# Mutating a nanobody against a DjlA domain protein

The target is the co-chaperone DjlA N-terminal domain-containing protein from *Paraglaciecola*.

Target sequence: MINSIQEWFKDQLETDNNDTQHTIELATAVLLYEVMRADHKFEQLEQNSYRNQLKNHFSLSGTELEILCKLSQSKADDAADYQQFTRVINDIYGADEKRAVLDSLWSVAYADHELSPDEDYTIRKIADLLYIPHSQFIQSKLSIKPD

Starting nanobody, numbered sequentially along the chain: EVQLLESGGGLVQAGDSLRLSCAASGRTFSNYAMGWFRQAPGKEREFVAAINSNGKRTYYADSVKGRFTISRDNAKNTVYLQMNSLKPEDTAIYYCAAAERTPLGRYDLEENYDYWGQGTQVTVSS

Modelled complex:
């Protein structure tokens, strides 16, 4: 039962010269989904935030968004850890883009204006795997946290 | 904090090329996305080009795609805009900008840029 993420992504989405972009889109979507499900409670506000973050980050059509959401859920359910996804991001993204990913993770976690310990822990693990300095982790959290 | 200083502007003829430079002072230049914006007389400032912090990803306004190239040299704390096949409508003040946060990945939005240079004039005669 071993599929490369790229092969599975190609089976579900058309590709042209955007193969690297689609791989990043899937990796990002899986990480956002992991935060959304971290406390095992799925609320509509968090689901809406998850979808909005993907749409805004990647300029996806409605069809592309639905495929990406479905693939991300399947990949998250099958994954043993986050490293296969954070590695993809580390290979391509710079610090500014990783900061934007981190901002999106906080936006999903704070969608209902509350942060669970499980969501906080999950985001910290992801940020560590993305090599985001602790100061940037805190700055992002404070900037997104609701008043 | 970062201070940005544009240079390389001037008067050129249509069809000519020009290279703008933006020197950054301050620490951690390699953590910033960099952008170029321009403002023609009587118009709102508009996005031209952007480059992510590690230089691997670039973005261009439709009006300049294929003619302009953004690049950066993190060792020299400098971002460049190579402008080829210049047209009179490229006449504007060109601003360099730096972003440490782009929460929605929108490199084309002025409000996502934290630091701005004073601008350099580019004038393209027909």
């Amino acid at each position: 039962m071993i599929n490369s993420i790229q092969e599975w992504f190609k089976d579900q989405l058309e590709t042209d010269n955007n193969d690297t972009q689609h791989t990043i889109e899937l990796a990002t979507a899986v990480l956002l989904y992991e935060v959304m499900r971290a406390d095992h409670k799925f609320e509509q506000l968090e689901q809406n935030s998850y979808r909005n973050q993907l749409k805004n980050h990647f300029s996806l059509s409605g069809t592309e968004l639905e495929i990406l959401c479905k693939l991300s859920q399947s990949k998250a359910d099958d994954a043993a850890d986050y490293q296969q996804f954070t590695r993809v991001i580390n290979d391509i993204y710079g610090a500014d883009e990783k900061r934007a990913v981190l901002d999106s993770l906080w936006s999903v976690a704070y969608a209902d204006h509350e942060l669970s310990p499980d969501e906080d822990y999950t985001i910290r693990k992801i940020a560590d795997l993305l090599y985001i300095p602790h100061s940037q982790f805190i700055q992002s959290k404070l900037s997104i946290k609701p008043d | 904090e970062v201070q940005l200083l544009e240079s390389g502007g001037g008067l050129v003829q249509a069809g000519d090329s020009l290279r703008l430079s933006c020197a950054a002072s301050g620490r951690t230049f390699s953590n910033y996305a960099m952008g170029w914006f321009r403002q023609a007389p009587g118009k709102e400032r508009e996005f031209v080009a952007a480059i992510n912090s590690n230089g691997k990803r670039t973005y261009y306004a439709d009006s300049v795609k294929g003619r302009f190239t953004i690049s950066r040299d993190n060792a020299k704390n400098t971002v460049y805009l190579q402008m080829n096949s210049l047209k009179p409508e490229d006449t504007a003040i060109y601003y360099c900008a730096a972003a440490e946060r782009t929460p929605l990945g929108r490199y084309d939005l002025e409000e996502n840029y934290d630091y701005w240079g004073q601008g350099t004039q580019v004038t393209v005669s027909s």

The structures and binding outcomes here are all computed, with no experimental measurements behind them.

## A33→P + Y59→H + L104→F + G105→A

In the predictions, this set appears to impair binding severely. The nanobody's A33 originally rests against target D96, while its Y59 grazes target E97 and its L104 and G105 graze target H57. The variant has no reliable bound structure, so the responsible mutation is unclear.

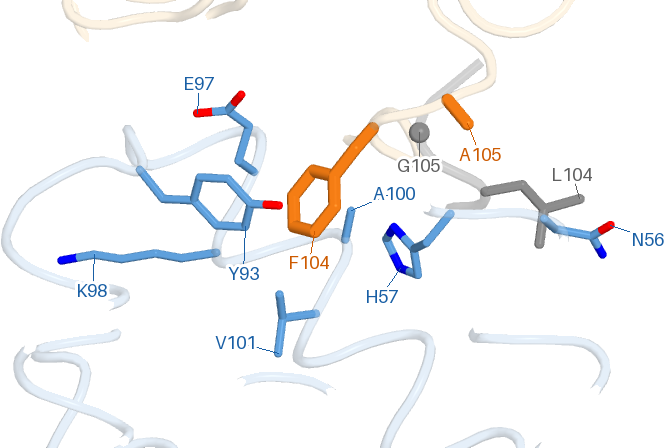
L104→F and G105→A overlaid on the baseline pose near target H57 and E97, with old side chains gray, new ones orange and target residues blue. These views use one predicted model apiece and draw its polar contacts as dashes; only those that persist from model to model count as bonds in the text.

## N54→E + R57→L

One would expect this variant to bind more weakly than the baseline, which is still the starting nanobody. In CDR2, N54 touches target G94, and R57 lies against target I92 and Y93 while forming a salt bridge with E97. Losing that bridge and adding negative charge near an acidic surface may explain why no convincing pose emerges.

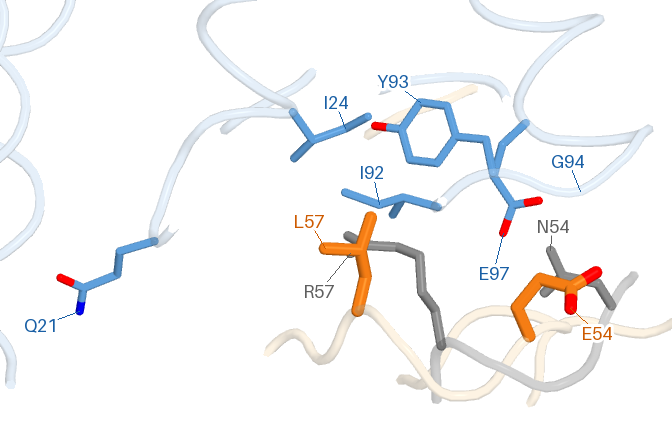
R57→L and N54→E beside target I92, Y93, G94 and E97.

## N54→E

On its own, N54→E greatly weakens predicted affinity. Asparagine sits against target G94, close to D96 and E97, which might repel a glutamate. The variant cannot be placed reliably, and any such penalty could depend on the surrounding loops.

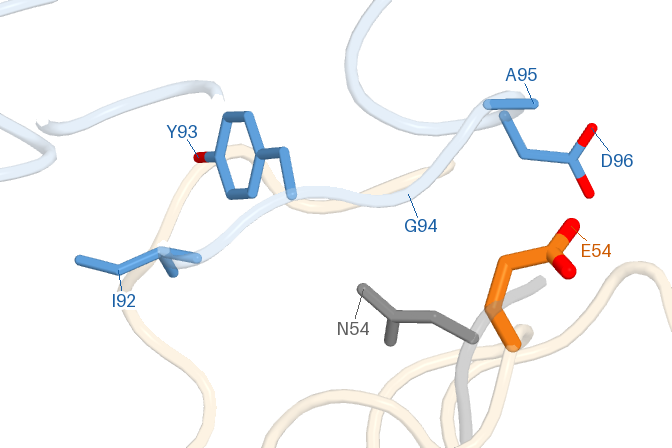
N54→E near target G94, A95 and D96.

## R57→Q + T102→S + L104→D + Y107→M

These mutations appear to damage modelled binding badly. Glutamine cannot keep R57's salt bridge to target E97, and methionine lacks the hydroxyl of Y107, which hydrogen-bonds to target D96. Either loss could matter, as could the new charge at 104, but there is no dependable pose to check.

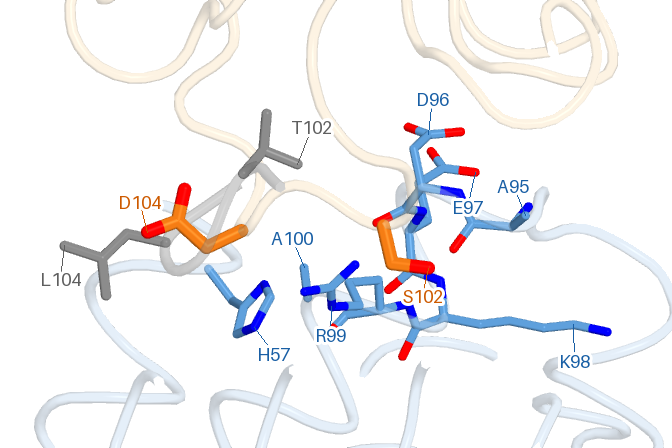
L104→D and T102→S overlaid on the baseline pose near target H57, D96 and A100.

## S53→Y + R101→Y

This variant is expected to bind far more weakly than the baseline. The nanobody's small S53 hydrogen-bonds to target D96 and the backbone of A95, while its R101 forms a salt bridge with target D103. Tyrosine may crowd the first site and cannot supply the charge at the second. The resulting pose is uncertain.

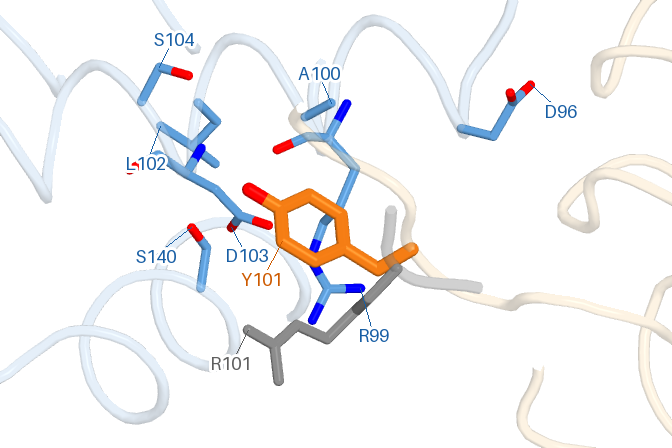
R101→Y overlaid on the baseline pose near target R99 and D103.

## Y32→R + N54→E + R57→L + P103→L

This combination greatly improves predicted affinity and becomes the baseline. The nanobody shifts on the target. Its E54 still touches target G94 and now hydrogen-bonds to the backbone of A95, while its L57 gives up the salt bridge but stays against target I92 and Y93.

The nanobody's A33 and S53 lose some contacts, but CDR3 gains others: T102 meets target A100, R106 meets target F58, and the backbone of L104 hydrogen-bonds to target Y93.

Since N54→E + R57→L alone fares worse than the start, Y32→R, P103→L or both must make the difference. Their own contacts do not explain it, as R32 has no steady partner and L103 only brushes target E97. Perhaps removing the rigid proline lets CDR3 settle differently.

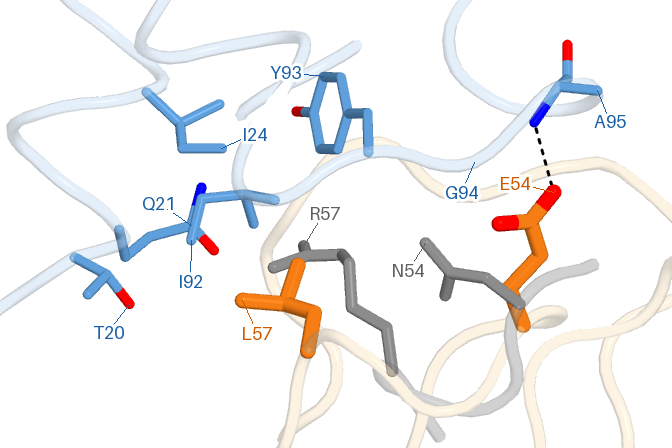
R57→L and N54→E with target I24, I92, Y93, G94 and A95.

## N31→M + T102→I + L104→Q + R106→Q

This set appears to reduce predicted binding sharply. In the new baseline, the nanobody's L104 nestles among target H57, F58, Y93, E97, A100 and V101. Polar glutamine probably suits this largely hydrophobic pocket poorly. However, the other mutations also replace contacting residues, and no trustworthy pose separates their effects.

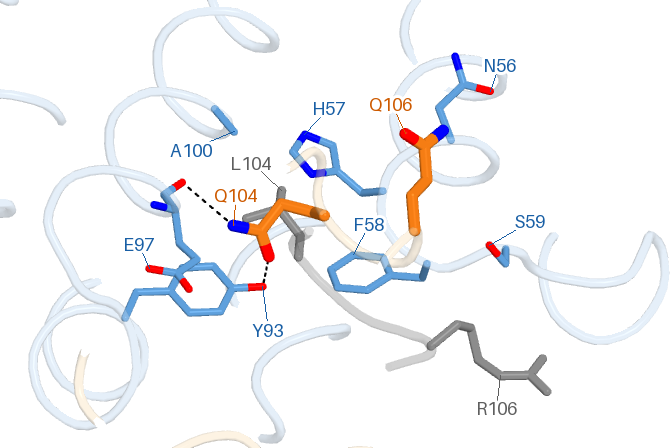
L104→Q and R106→Q beside target H57, F58, S59 and Y93.

## N31→S

One would expect N31→S to bind about as tightly as the baseline, and it is not kept. In CDR1, asparagine rests on target D96, which the shorter serine hardly reaches. Meanwhile, the nanobody's K56 gains hydrogen bonds to the target backbone at N90 and Y93, possibly offsetting the loss.

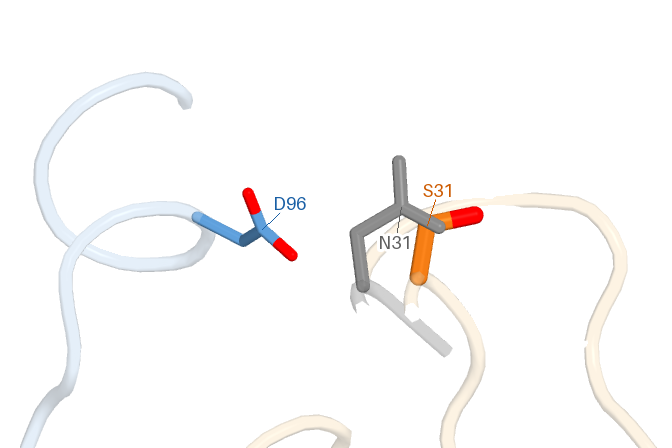
N31→S next to target D96.

## E54→N + L104→K + G105→A + Y107→R

Predicted affinity drops steeply with these mutations. Lysine puts a charge where the nanobody's L104 fills the pocket by target F58 and Y93, and burying an unpaired charge is usually costly. Reverting E54 may also sacrifice its hydrogen bond to target A95. Without a credible pose, both remain inferences.

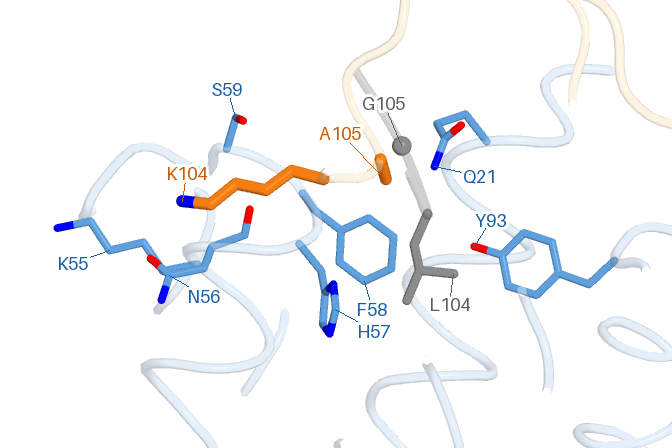
L104→K and G105→A overlaid on the baseline pose near target H57, F58 and Y93.

## Y107→G

Y107→G appears to improve modelled binding and joins the baseline. Since the pose shifted, this CDR3 tyrosine only skims target E97, and glycine makes no lasting contact. The nanobody's T102 also loses its packing against target A100, so the contacts do not explain the gain. Glycine may let the loop bend more comfortably.

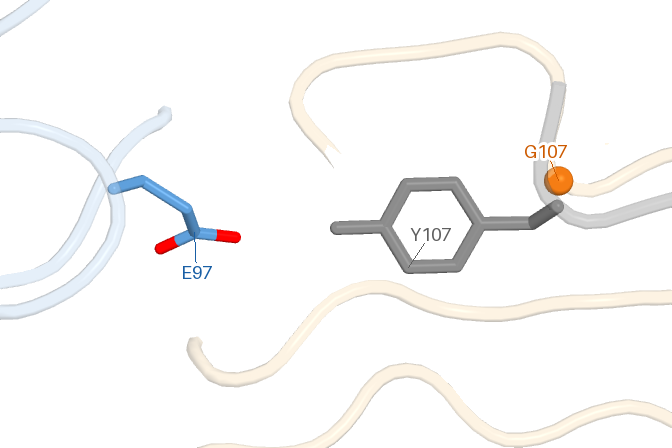
Y107→G near target E97.

## E54→V + K56→H

Compared with the baseline, this variant is expected to bind much more weakly. The nanobody's E54 lies against target G94, and its K56 against target I92. Branched valine and histidine's ring may fit less well than these long, flexible side chains, though the variant yields no firm pose.

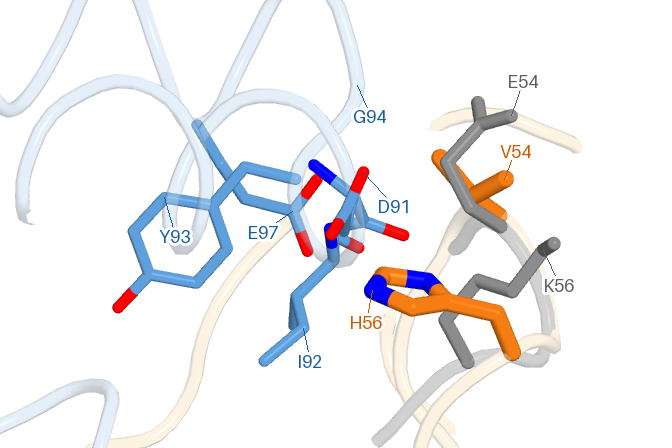
K56→H and E54→V overlaid on the baseline pose near target I92 and G94.

## T102→V + R106→A

This pair improves computed affinity and is carried forward. Valine, similar in shape to threonine, keeps the packing against target D96 and E97. Alanine retains the contact with target F58 but drops arginine's contacts with target S59.

Elsewhere, the nanobody's R32 gains a salt bridge to target D96. That may outweigh the loss of N31's packing against D96 and N52's hydrogen bond to target E97, but neither mutation can take the credit alone.

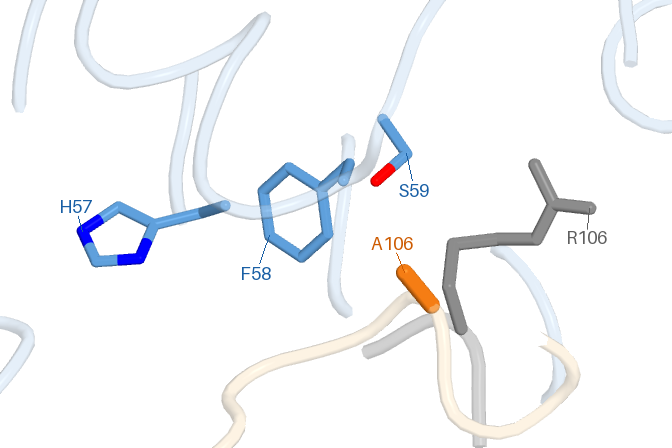
R106→A beside target H57, F58 and S59.

## N52→F + L57→D + A106→V + L109→Y

These changes appear to impair predicted binding heavily. The nanobody's L57 now sits against target I24 and I92, a greasy patch that probably disfavors aspartate. Phenylalanine also lacks the amide of N52, which hydrogen-bonds to the backbone of target I92. No reliable pose is available to apportion blame.

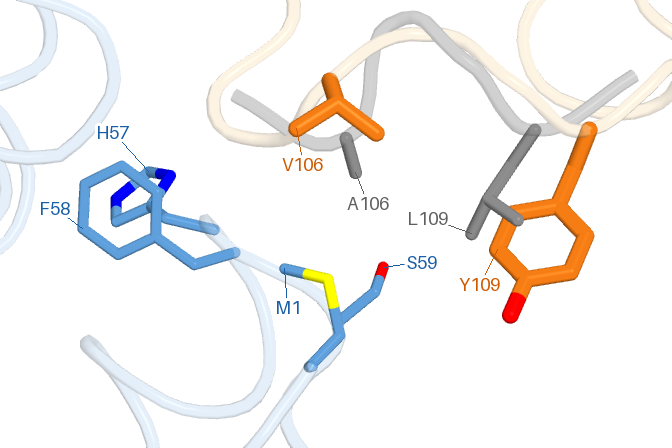
L109→Y and A106→V overlaid on the baseline pose near target F58 and S59.

## S53→R + A106→D

One would expect far weaker binding from this variant than from the baseline. The nanobody's S53 hydrogen-bonds to target E97, and its A106 touches target F58. Arginine may be too bulky despite its complementary charge, and aspartate is a poor partner for a phenyl ring. Where either new side chain would sit is unresolved.

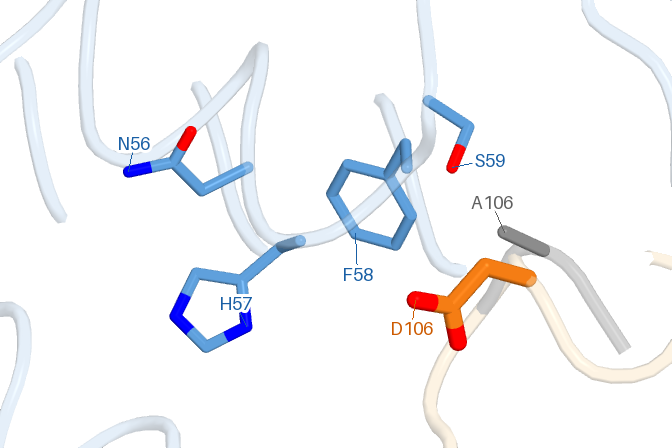
A106→D near target H57, F58 and S59.

## N52→K + S53→K + K56→I + L104→S

This set greatly weakens predicted affinity. The lysines replace nanobody residues that hydrogen-bond to target I92 and E97, and serine is probably too small and polar to fill the pocket that L104 occupies. With no settled pose, the loss cannot be traced to one mutation.

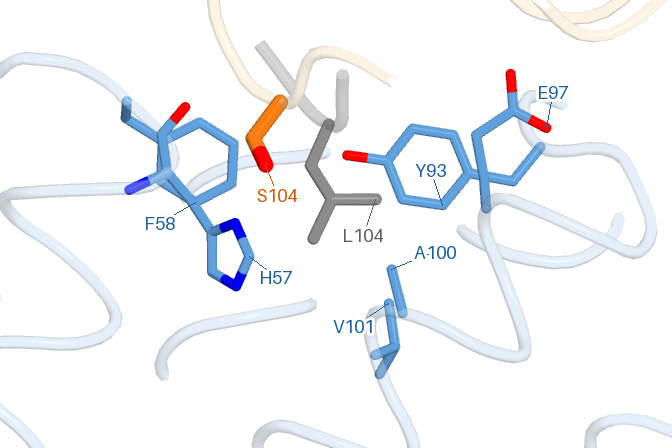
L104→S overlaid on the baseline pose among target H57, F58, Y93, E97, A100 and V101.

## The best design: Y32→R + N54→E + R57→L + T102→V + P103→L + R106→A + Y107→G

This design has a confidently modelled interface and is predicted to bind far better than the start.

Final sequence: EVQLLESGGGLVQAGDSLRLSCAASGRTFSNRAMGWFRQAPGKEREFVAAINSEGKLTYYADSVKGRFTISRDNAKNTVYLQMNSLKPEDTAIYYCAAAERVLLGAGDLEENYDYWGQGTQVTVSS

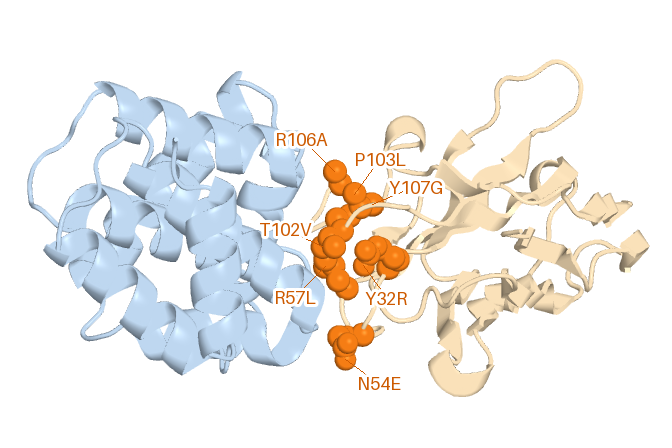
The final complex, with the target pale blue, the nanobody pale orange and side chains that differ from the start as orange spheres.

## What this target wants from a binder

The predictions favor two hydrophobic anchors on the nanobody: L104 in the pocket around target F58, Y93, A100 and V101, and L57 against target I24 and I92. Compact side chains suit nearby CDR3 positions, with valine at 102, alanine at 106 against target F58, and glycine at 107.

Polar residues complete the modelled interface. The nanobody's N31 and R32 engage target D96, its S53 hydrogen-bonds to target E97, and its N52 to the backbone of target I92. Its E54 and K56 rest on target G94 and I92. Context matters, since E54 and L57 are part of a predicted gain only alongside Y32→R and P103→L.

The predictions argue against replacing L104, putting bulky residues at 52 or 53, or placing aspartate at 57 or 106. Every design with such a change fares much worse, although each also carries other mutations.